The target is a phosphohistidine phosphatase from Cytophagales.

Target sequence: MKTLYLMRHAKSSWSFDDLSDEQRPLNERGRTDAPRMGQALAERNIKLDLLLASTAVRSLTTAALVAKELEYQHDKIVVRPDIYHADPMTLLRVVRESPDEAQSVLLVGHNPGITELANLLSPSPLSEEMPTAAIVCLHFQVERWAEADTQNAEFYFFDCPRDSN

Starting nanobody, numbered sequentially along the chain rather than by an antibody scheme: QVQLVESGGGLVQAGGSLRLSCAASGSISSLNIMGWYRQAPGKERELVAAITSSGGTLYADSVKGRFTISRDNAKNTVYLQMNSLKPEDTAVYYCNFEQFKIRGGYASVYFYWGKGTPVTVSS

Predicted structure:
């Protein structure tokens, strides 16, 4: 069984400065929410084998704050540029390229693609987009990540910051 | 490792100004964020302002228009200019340094904190 956690990066700033989108940092709310969601995963006693993030600072910072709460090795966050504002099929391809020795994968991605992938893989689509820092957990009854698809995905849970529900 | 040296706090009357500084030294990456958090007695630590290595800024709503964050990349030093100070700005102010090291497709993300600089704003 393979386990996938799809996470939307935590809340980031909007700025009028000459800051590129990839460089936008988490805001105050995002810096509170990300470690709280990491704690929520830790309370579920999950083990994380692989953590994927985009090149965006907000994705990397979200991933690092969650990693700390899960005691995931701080220098083992995998940076995938193709996660950055990816469509759902590109995100699924990134998941399917995961090493088969990883039984659990967390992918920190961006809307709308992360919500769209969660909906494709869930039997009952979300009624609205995933909030920032929200997590969808999916199981795949497969031996290899390359076999993961919409036909073998099983929804397990949805979680999000309590104040943004 | 990174070391942070803070300075510039103190006692000031409401409406006054203070300038905080924080110098980072050690193994500094090109992709980093420097900033300031504050903690008043009995409250949680909260973000005040942050500035990325490329110059992008972030402010808490409570300080927008009154505080200005800036940095000198050659010195790896961040400054917080605090104007129009109010009694509710009274707190210990902590320098924060976050850096991102990417090598071989992996990221390492490090978080460092200063010892704190007390700021008291009297009415």
């Amino acid at each position: 069984m393979k386990t996938l956690y799809l996470m939307r990066h935590a809340k980031s700033s909007w700025s009028f400065d000459d800051l590129s989108d990839e460089q936008r940092p988490l805001n105050e709310r995002g810096r509170t929410d990300a470690p709280r969601m990491g704690q929520a995963l830790a309370e579920r006693n999950i083990k994380l084998d692989l953590l994927l993030a985009s090149t965006a600072v907000r994705s990397l910072t979200t991933a690092a704050l969650v990693a700390k709460e899960l005691e995931y090795q701080h220098d083992k966050i995998v940076v995938r540029p193709d996660i950055y504002h990816a469509d759902p099929m590109t995100l699924l391809r990134v998941v399917r390229e995961s090493p088969d020795e990883a039984q659990s994968v967390l992918l920190v991605g961006h809307n709308p693609g992360i919500t769209e992938l969660a909906n494709l893989l869930s039997p009952s689509p979300l009624s609205e987009e995933m909030p920032t820092a929200a997590i969808v957990c999916l199981h795949f009854q497969v031996e290899r990540w390359a076999e993961a698809d919409t036909q073998n995905a099983e929804f397990y849970f949805f979680d999000c910051p309590r104040d943004s529900n | 490792q990174v070391q942070l040296v803070e300075s510039g706090g103190g006692l000031v009357q409401a409406g006054g100004s203070l300038r905080l500084s924080c110098a980072a030294s050690g193994s500094i990456s090109s992709l980093n964020i420097m900033g300031w958090y504050r903690q008043a007695p009995g409250k949680e630590r909260e973000l005040v302002a942050a500035i990325t290595s490329s110059g992008g800024t972030l402010y808490a709503d409570s300080v927008k228009g009154r505080f200005t964050i800036s940095r000198d990349n050659a010195k790896n030093t961040v400054y917080l200019q605090m104007n129009s100070l109010k009694p509710e700005d009274t707190a210990v102010y902590y320098c924060n340094f976050e850096q991102f090291k990417i090598r071989g497709g992996y990221a390492s993300v490090y978080f460092y904190w200063g010892k704190g600089t007390p700021v008291t704003v009297s009415s």

All structures and binding outcomes described here are computational predictions, and none has been measured.

The first design, G56M/Y110Q, changed two loops of the starting nanobody. Gly56 in CDR2 had only grazed target Leu19, while Tyr110 in CDR3 had packed against target His74 and formed a hydrogen bond with it. The pair was predicted to be advantageous, and this design became the incumbent. Met56 lay against target Ser20 and Arg24, Gln110 kept only a faint contact with His74, and framework Glu44 gained a salt bridge to target Arg36. The added surface at position 56 may have outweighed the loss of the tyrosine contacts, but neither mutation was tested alone.

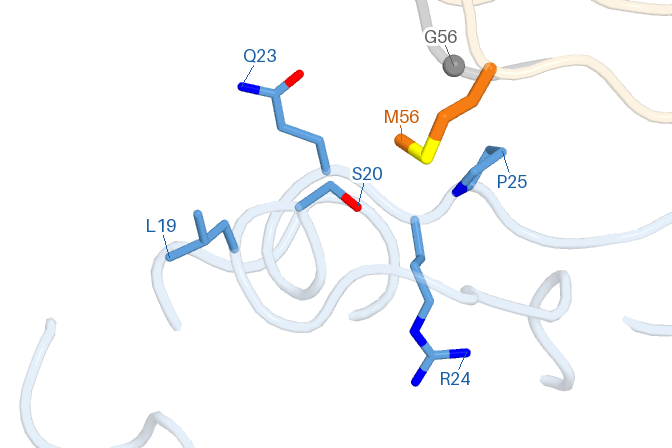
The G56M site beside target Leu19, Ser20 and Arg24, with the old side chain in gray, the new one in orange and target residues in blue. Here and below, any dashes link polar atoms that lie close in one sampled model; only those that persist from model to model count as bonds in the text.

L58R/I102M replaced CDR2 Leu58, which rested on target Pro25, and CDR3 Ile102, which rested on target Val79. The design scored far below the incumbent and was discarded. No reliable pose emerged, so the new side chains could not be assigned contacts. A long, charged arginine might fit poorly against proline, and a flexible methionine might cover valine less well than a branched isoleucine, but the two effects could not be separated.

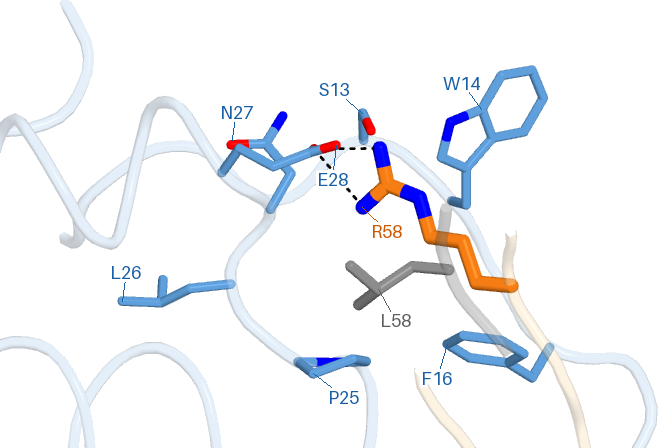
The L58R site with nearby target residues, including Trp14, Pro25 and Asn27.

In S54G/F111V, both side chains became smaller. Ser54 in CDR2 had been hydrogen-bonded to target Gln23, and Phe111 in CDR3 had covered Ala64 and Leu65 on a target helix. The modelled interface deteriorated, and the incumbent stayed. Gly54 merely brushed target Leu19 and Gln23, and Val111 found no consistent partner. The binder also lost the Glu44 salt bridge and the contact of Val109 with target Leu60. Valine was probably too short to replace the aromatic ring, although the missing serine hydroxyl could also have contributed.

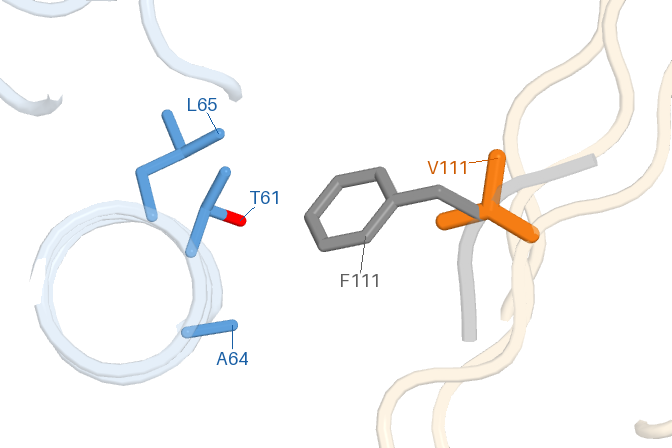
The F111V site facing target Thr61, Ala64 and Leu65.

Y106D altered a CDR3 tyrosine that lay across target Lys76 and Val78. This mutation was predicted to be severely damaging. Asp106 made no lasting contact, Ile102 left target Val79, and the backbone hydrogen bond between binder Ala107 and target Ile77 disappeared. Met56 moved from target Ser20 to Leu19 and Pro25, and binder Asp61 gained a backbone hydrogen bond to target Glu28, without making up the loss. The broad tyrosine ring probably helped hold CDR3 along the edge of the target strand, a job for which a short carboxylate is ill suited.

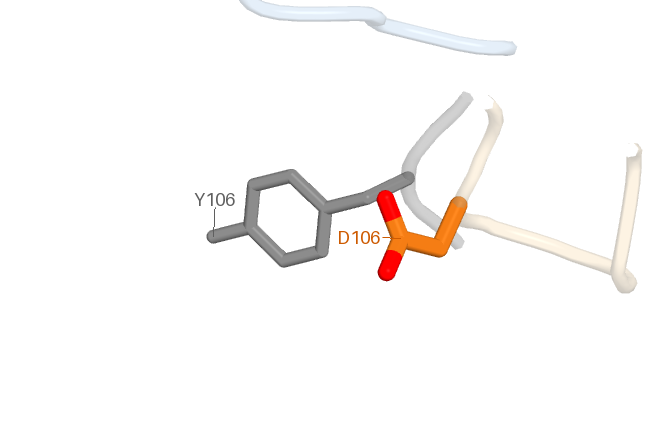
The Y106D site, with the earlier binder laid onto the new pose and no target residue near enough to be drawn.

E98R reversed the charge of CDR3 Glu98, which formed a salt bridge with target Arg31. It scored far below the incumbent. The nanobody adopted a different pose, in which Arg98 paired with target Glu22. Keeping the original arrangement would have brought two positive charges together, which likely explained the move. A new salt bridge elsewhere was no substitute for the original fit.

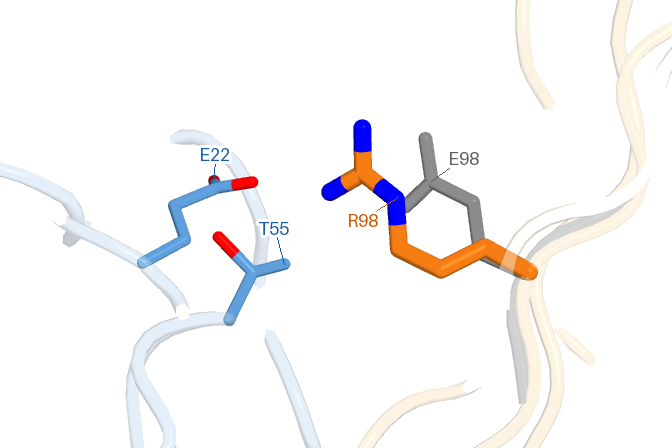
The E98R site near target Glu22 and Thr55, with the earlier binder laid onto the new pose.

L31D introduced a negative charge in CDR1, where Leu31 had packed against target Gln23 and Val57. The modelled interface deteriorated sharply. Asp31 had no stable contact with the target, and binder Met56 exchanged target Ser20 for Leu19. Aspartate is shorter than leucine and costly to strip of water, so it was probably a poor partner for the nonpolar valine.

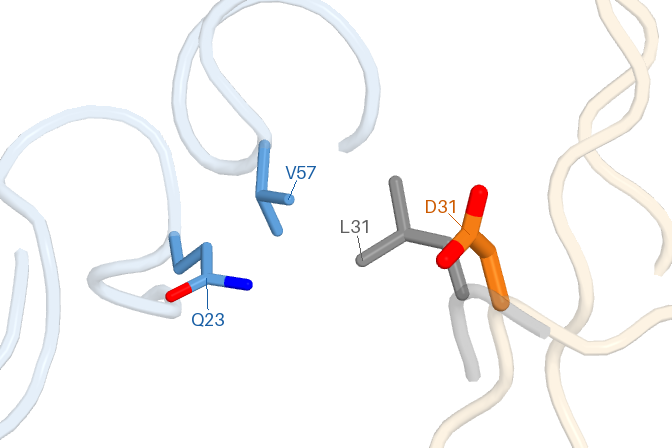
The L31D site opposite target Gln23 and Val57.

L58N placed a small amide at the CDR2 position where leucine contacted target Pro25. The design scored above the incumbent and replaced it, carrying G56M/Y110Q forward as well. Asn58 packed against target Trp14, while CDR1 Ile33 took up the contact with Pro25. Framework Tyr37 now touched target Glu28 and formed a hydrogen bond with it. The Glu44 salt bridge was lost, but binder Glu46 was no longer close to the like charge of Glu28. The benefit seemed to come from this wider resettling, which gave an acidic target residue a hydrogen-bond donor and relieved a repulsion.

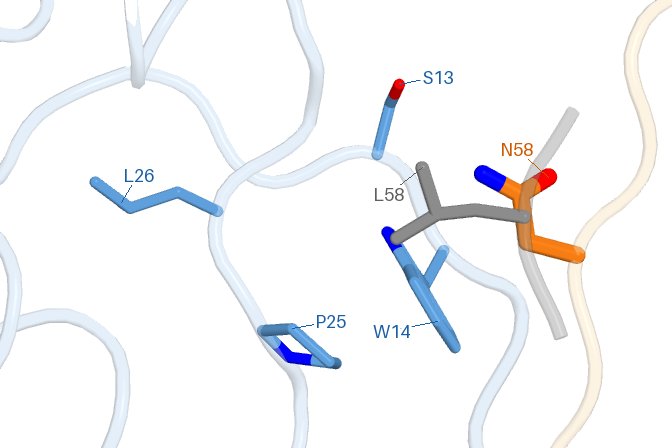
The L58N site among target Ser13, Trp14, Pro25 and Leu26.

E98Y exchanged the glutamate that paired with target Arg31 for a neutral aromatic residue. The change was predicted to be highly damaging, and the model could not place the binder with confidence. Tyrosine can stack against arginine, but it is bulkier than glutamate and offers no opposite charge. Together with E98R, this suggested that the interface depended on an acid at binder position 98.

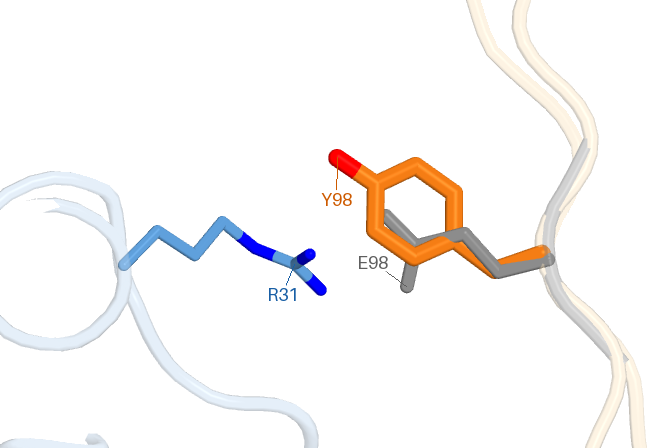
The E98Y variant laid onto the earlier design's pose, beside target Arg31.

With L31S, a small, uncharged polar residue replaced the CDR1 leucine that still touched target Gln23 and Val57. This design fell far below the incumbent. Ser31 made no steady contact, binder Tyr37 lost its hydrogen bond to target Glu28, and CDR2 Thr52 came away from target Trp14 and Pro25. Since serine is neutral, charge alone was unlikely to explain the aspartate result. The loss of nonpolar bulk was common to both.

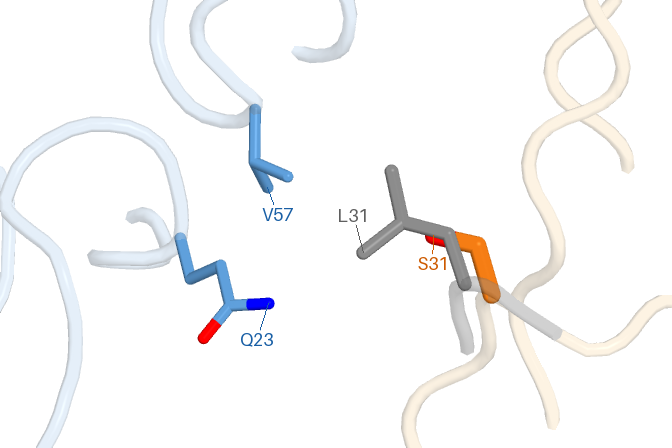
The L31S site with target Gln23 and Val57.

L31R put a long, positively charged side chain in place of the same leucine, next to target Gln23 and Val57. The modelled interface deteriorated greatly. The arginine only skimmed target Glu22, Thr55 and Val57, and the binder lost both the hydrogen bond from Tyr37 to Glu28 and the packing of Thr52 on Pro25. Length evidently did not restore what leucine provided. All three replacements were consistent with a preference for a compact hydrophobic residue, which may also have supported the shape of CDR1.

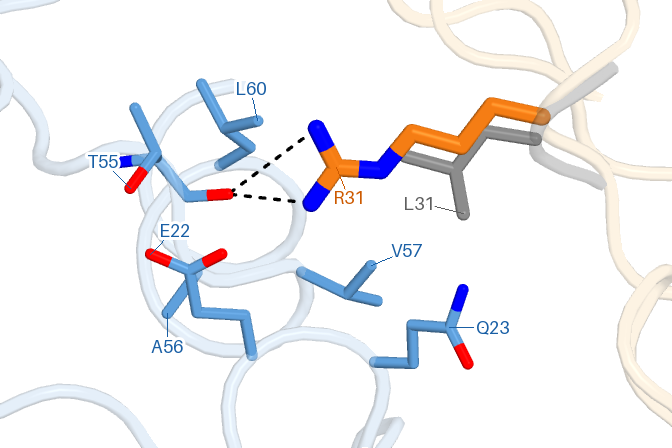
The L31R site with surrounding target residues, including Glu22, Gln23, Thr55 and Val57.

A50T enlarged a CDR2 alanine that sat against target Trp14. The mutation was predicted to be strongly damaging. Thr50 held no consistent target contact, and binder Ile33 left Pro25. Tyr37 switched its hydrogen bond from target Glu28 to Arg31, and binder Glu46 again approached Glu28. Much of the arrangement gained with L58N was thus undone, perhaps because a branched, polar side chain could not fit where a methyl group had.

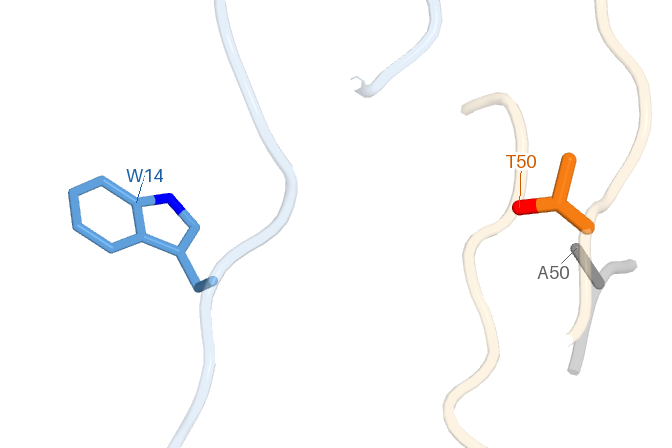
The A50T site next to target Trp14.

Y106K substituted lysine for the CDR3 tyrosine spanning target Lys76 and Val78. It scored below the incumbent, though by less than the margin seen for Y106D. Lys106 still packed against both residues, so the contacts alone did not explain the decline. Its long aliphatic stem could plausibly do part of the work of the ring, as aspartate could not, but it was narrower, more mobile and of the same charge as Lys76.

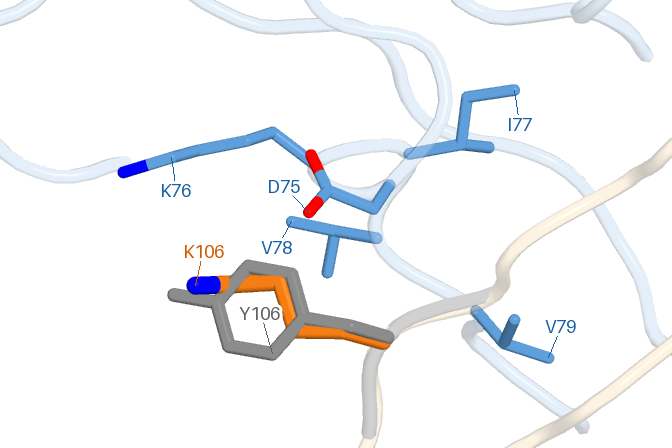
The Y106K site along target residues Asp75 to Val79, including Lys76 and Val78.

G105V/V109F added bulk at two CDR3 positions. Gly105 had made a backbone-to-backbone hydrogen bond with target Val79, and Val109 had nestled against target Leu60 and Ala64. The modelled interface deteriorated markedly. Val105 kept the hydrogen bond and added contact with Val78, whereas Phe109 retained only Ala64. Binder Phe100 slid from target Val57 to Thr61, Phe111 lost Thr61, and Tyr37 no longer packed on Glu28. The larger residues may have crowded an already fitted surface, although neither could be blamed individually.

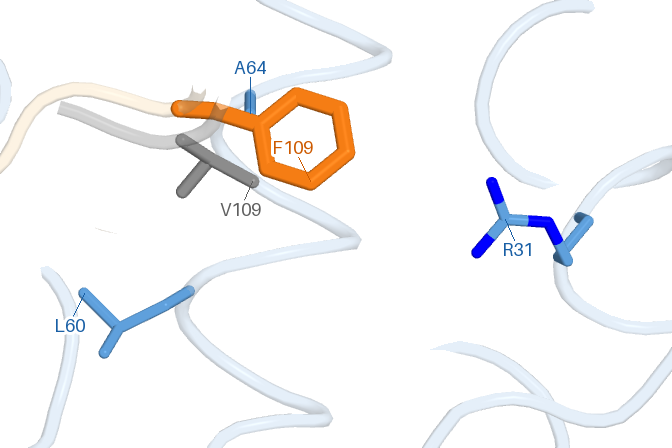
The V109F site near target Arg31, Leu60 and Ala64.

N58G removed the CDR2 side chain that packed on target Trp14. The resulting design scored far below the incumbent. The pose shifted, leaving Gly58 in only glancing contact with target Phe16 and Leu19. Binder Leu31 lost Gln23 and Val57, Ile33 moved from Pro25 to Val57, Tyr37 bonded to target Arg31, and framework Arg45 met Glu28. The earlier gain from asparagine was therefore unlikely to reflect smaller size alone. A modest side chain seemed necessary to seat the loop, and glycine may also have made it too flexible.

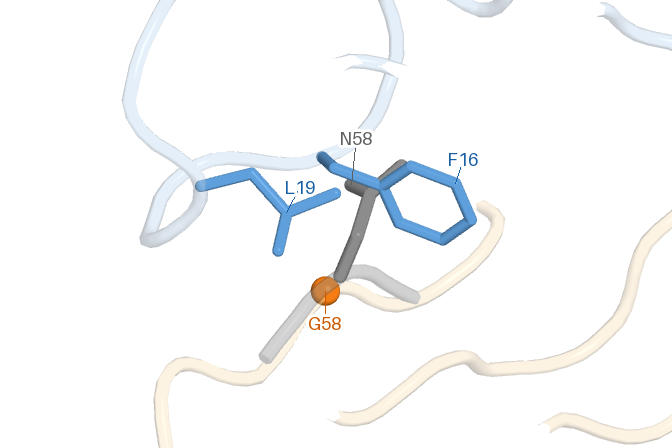
The N58G site near target Phe16 and Leu19, with the earlier binder laid onto the new pose.

M56A shortened the CDR2 methionine, which in the incumbent touched target Trp14, Gln23 and Arg24. The mutation was predicted to be advantageous, and the design became the new incumbent. Ala56 packed against target Phe16 and Leu19, as did binder Thr52, while Ala50 moved from Trp14 to Phe16. The small methyl group probably let CDR2 close around these hydrophobic loop residues. Binder Leu31 lost its contacts with Gln23 and Val57, so that packing was apparently dispensable in this arrangement.

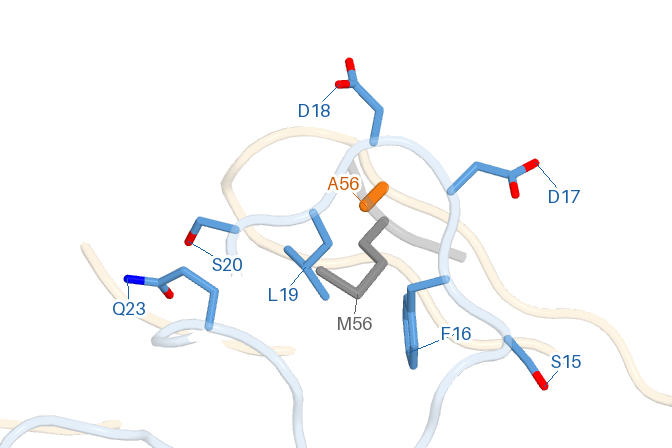
The M56A site against the target loop containing Phe16 and Leu19.

This design was the best overall. It carried G56A/L58N/Y110Q relative to the starting nanobody, scored far above it and had a confidently predicted interface.

Final sequence: QVQLVESGGGLVQAGGSLRLSCAASGSISSLNIMGWYRQAPGKERELVAAITSSGATNYADSVKGRFTISRDNAKNTVYLQMNSLKPEDTAVYYCNFEQFKIRGGYASVQFYWGKGTPVTVSS

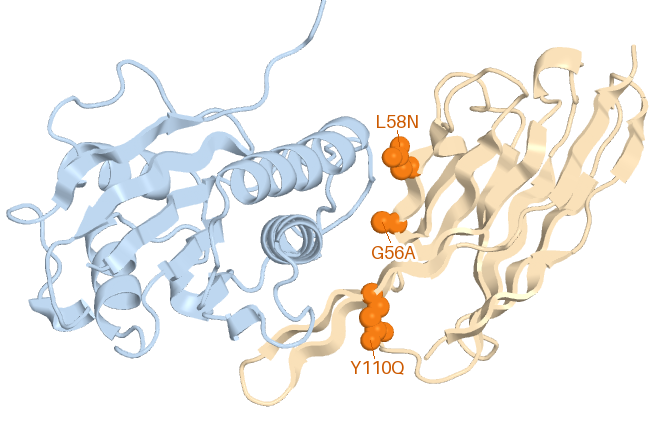
The whole final complex, with the target in pale blue, the binder in pale orange and side chains that differ from the start as orange spheres.

Against this target, the predictions favored a CDR3 that paired its backbone with the target strand, through Gly105 to Val79 and Ala107 to Ile77, with a broad aromatic residue at 106 over Lys76 and Val78. Binder Phe100, Val109 and Phe111 supplied hydrophobic cover for the helical patch of Val57, Leu60, Thr61, Ala64 and Leu65. Target Arg31 called for an acid at binder position 98, and target Glu28 was best met by the hydroxyl of Tyr37, with Glu46 kept away. Around target Phe16 and Leu19, the models preferred compact CDR2 residues: alanine at 50 and 56, alongside Thr52, and asparagine at 58.

The predictions argued against replacing the acid at 98, placing a charge at 106, enlarging Ala50 or stripping position 58 to glycine. They also disfavored polar or charged replacements for Leu31, although these were tried only while it still touched the target. Arginine at 58, methionine at 102, smaller residues at 54 and 111, and bulkier ones at 105 and 109 all appeared in lower-scoring designs, but only as paired mutations, so their individual costs remained uncertain.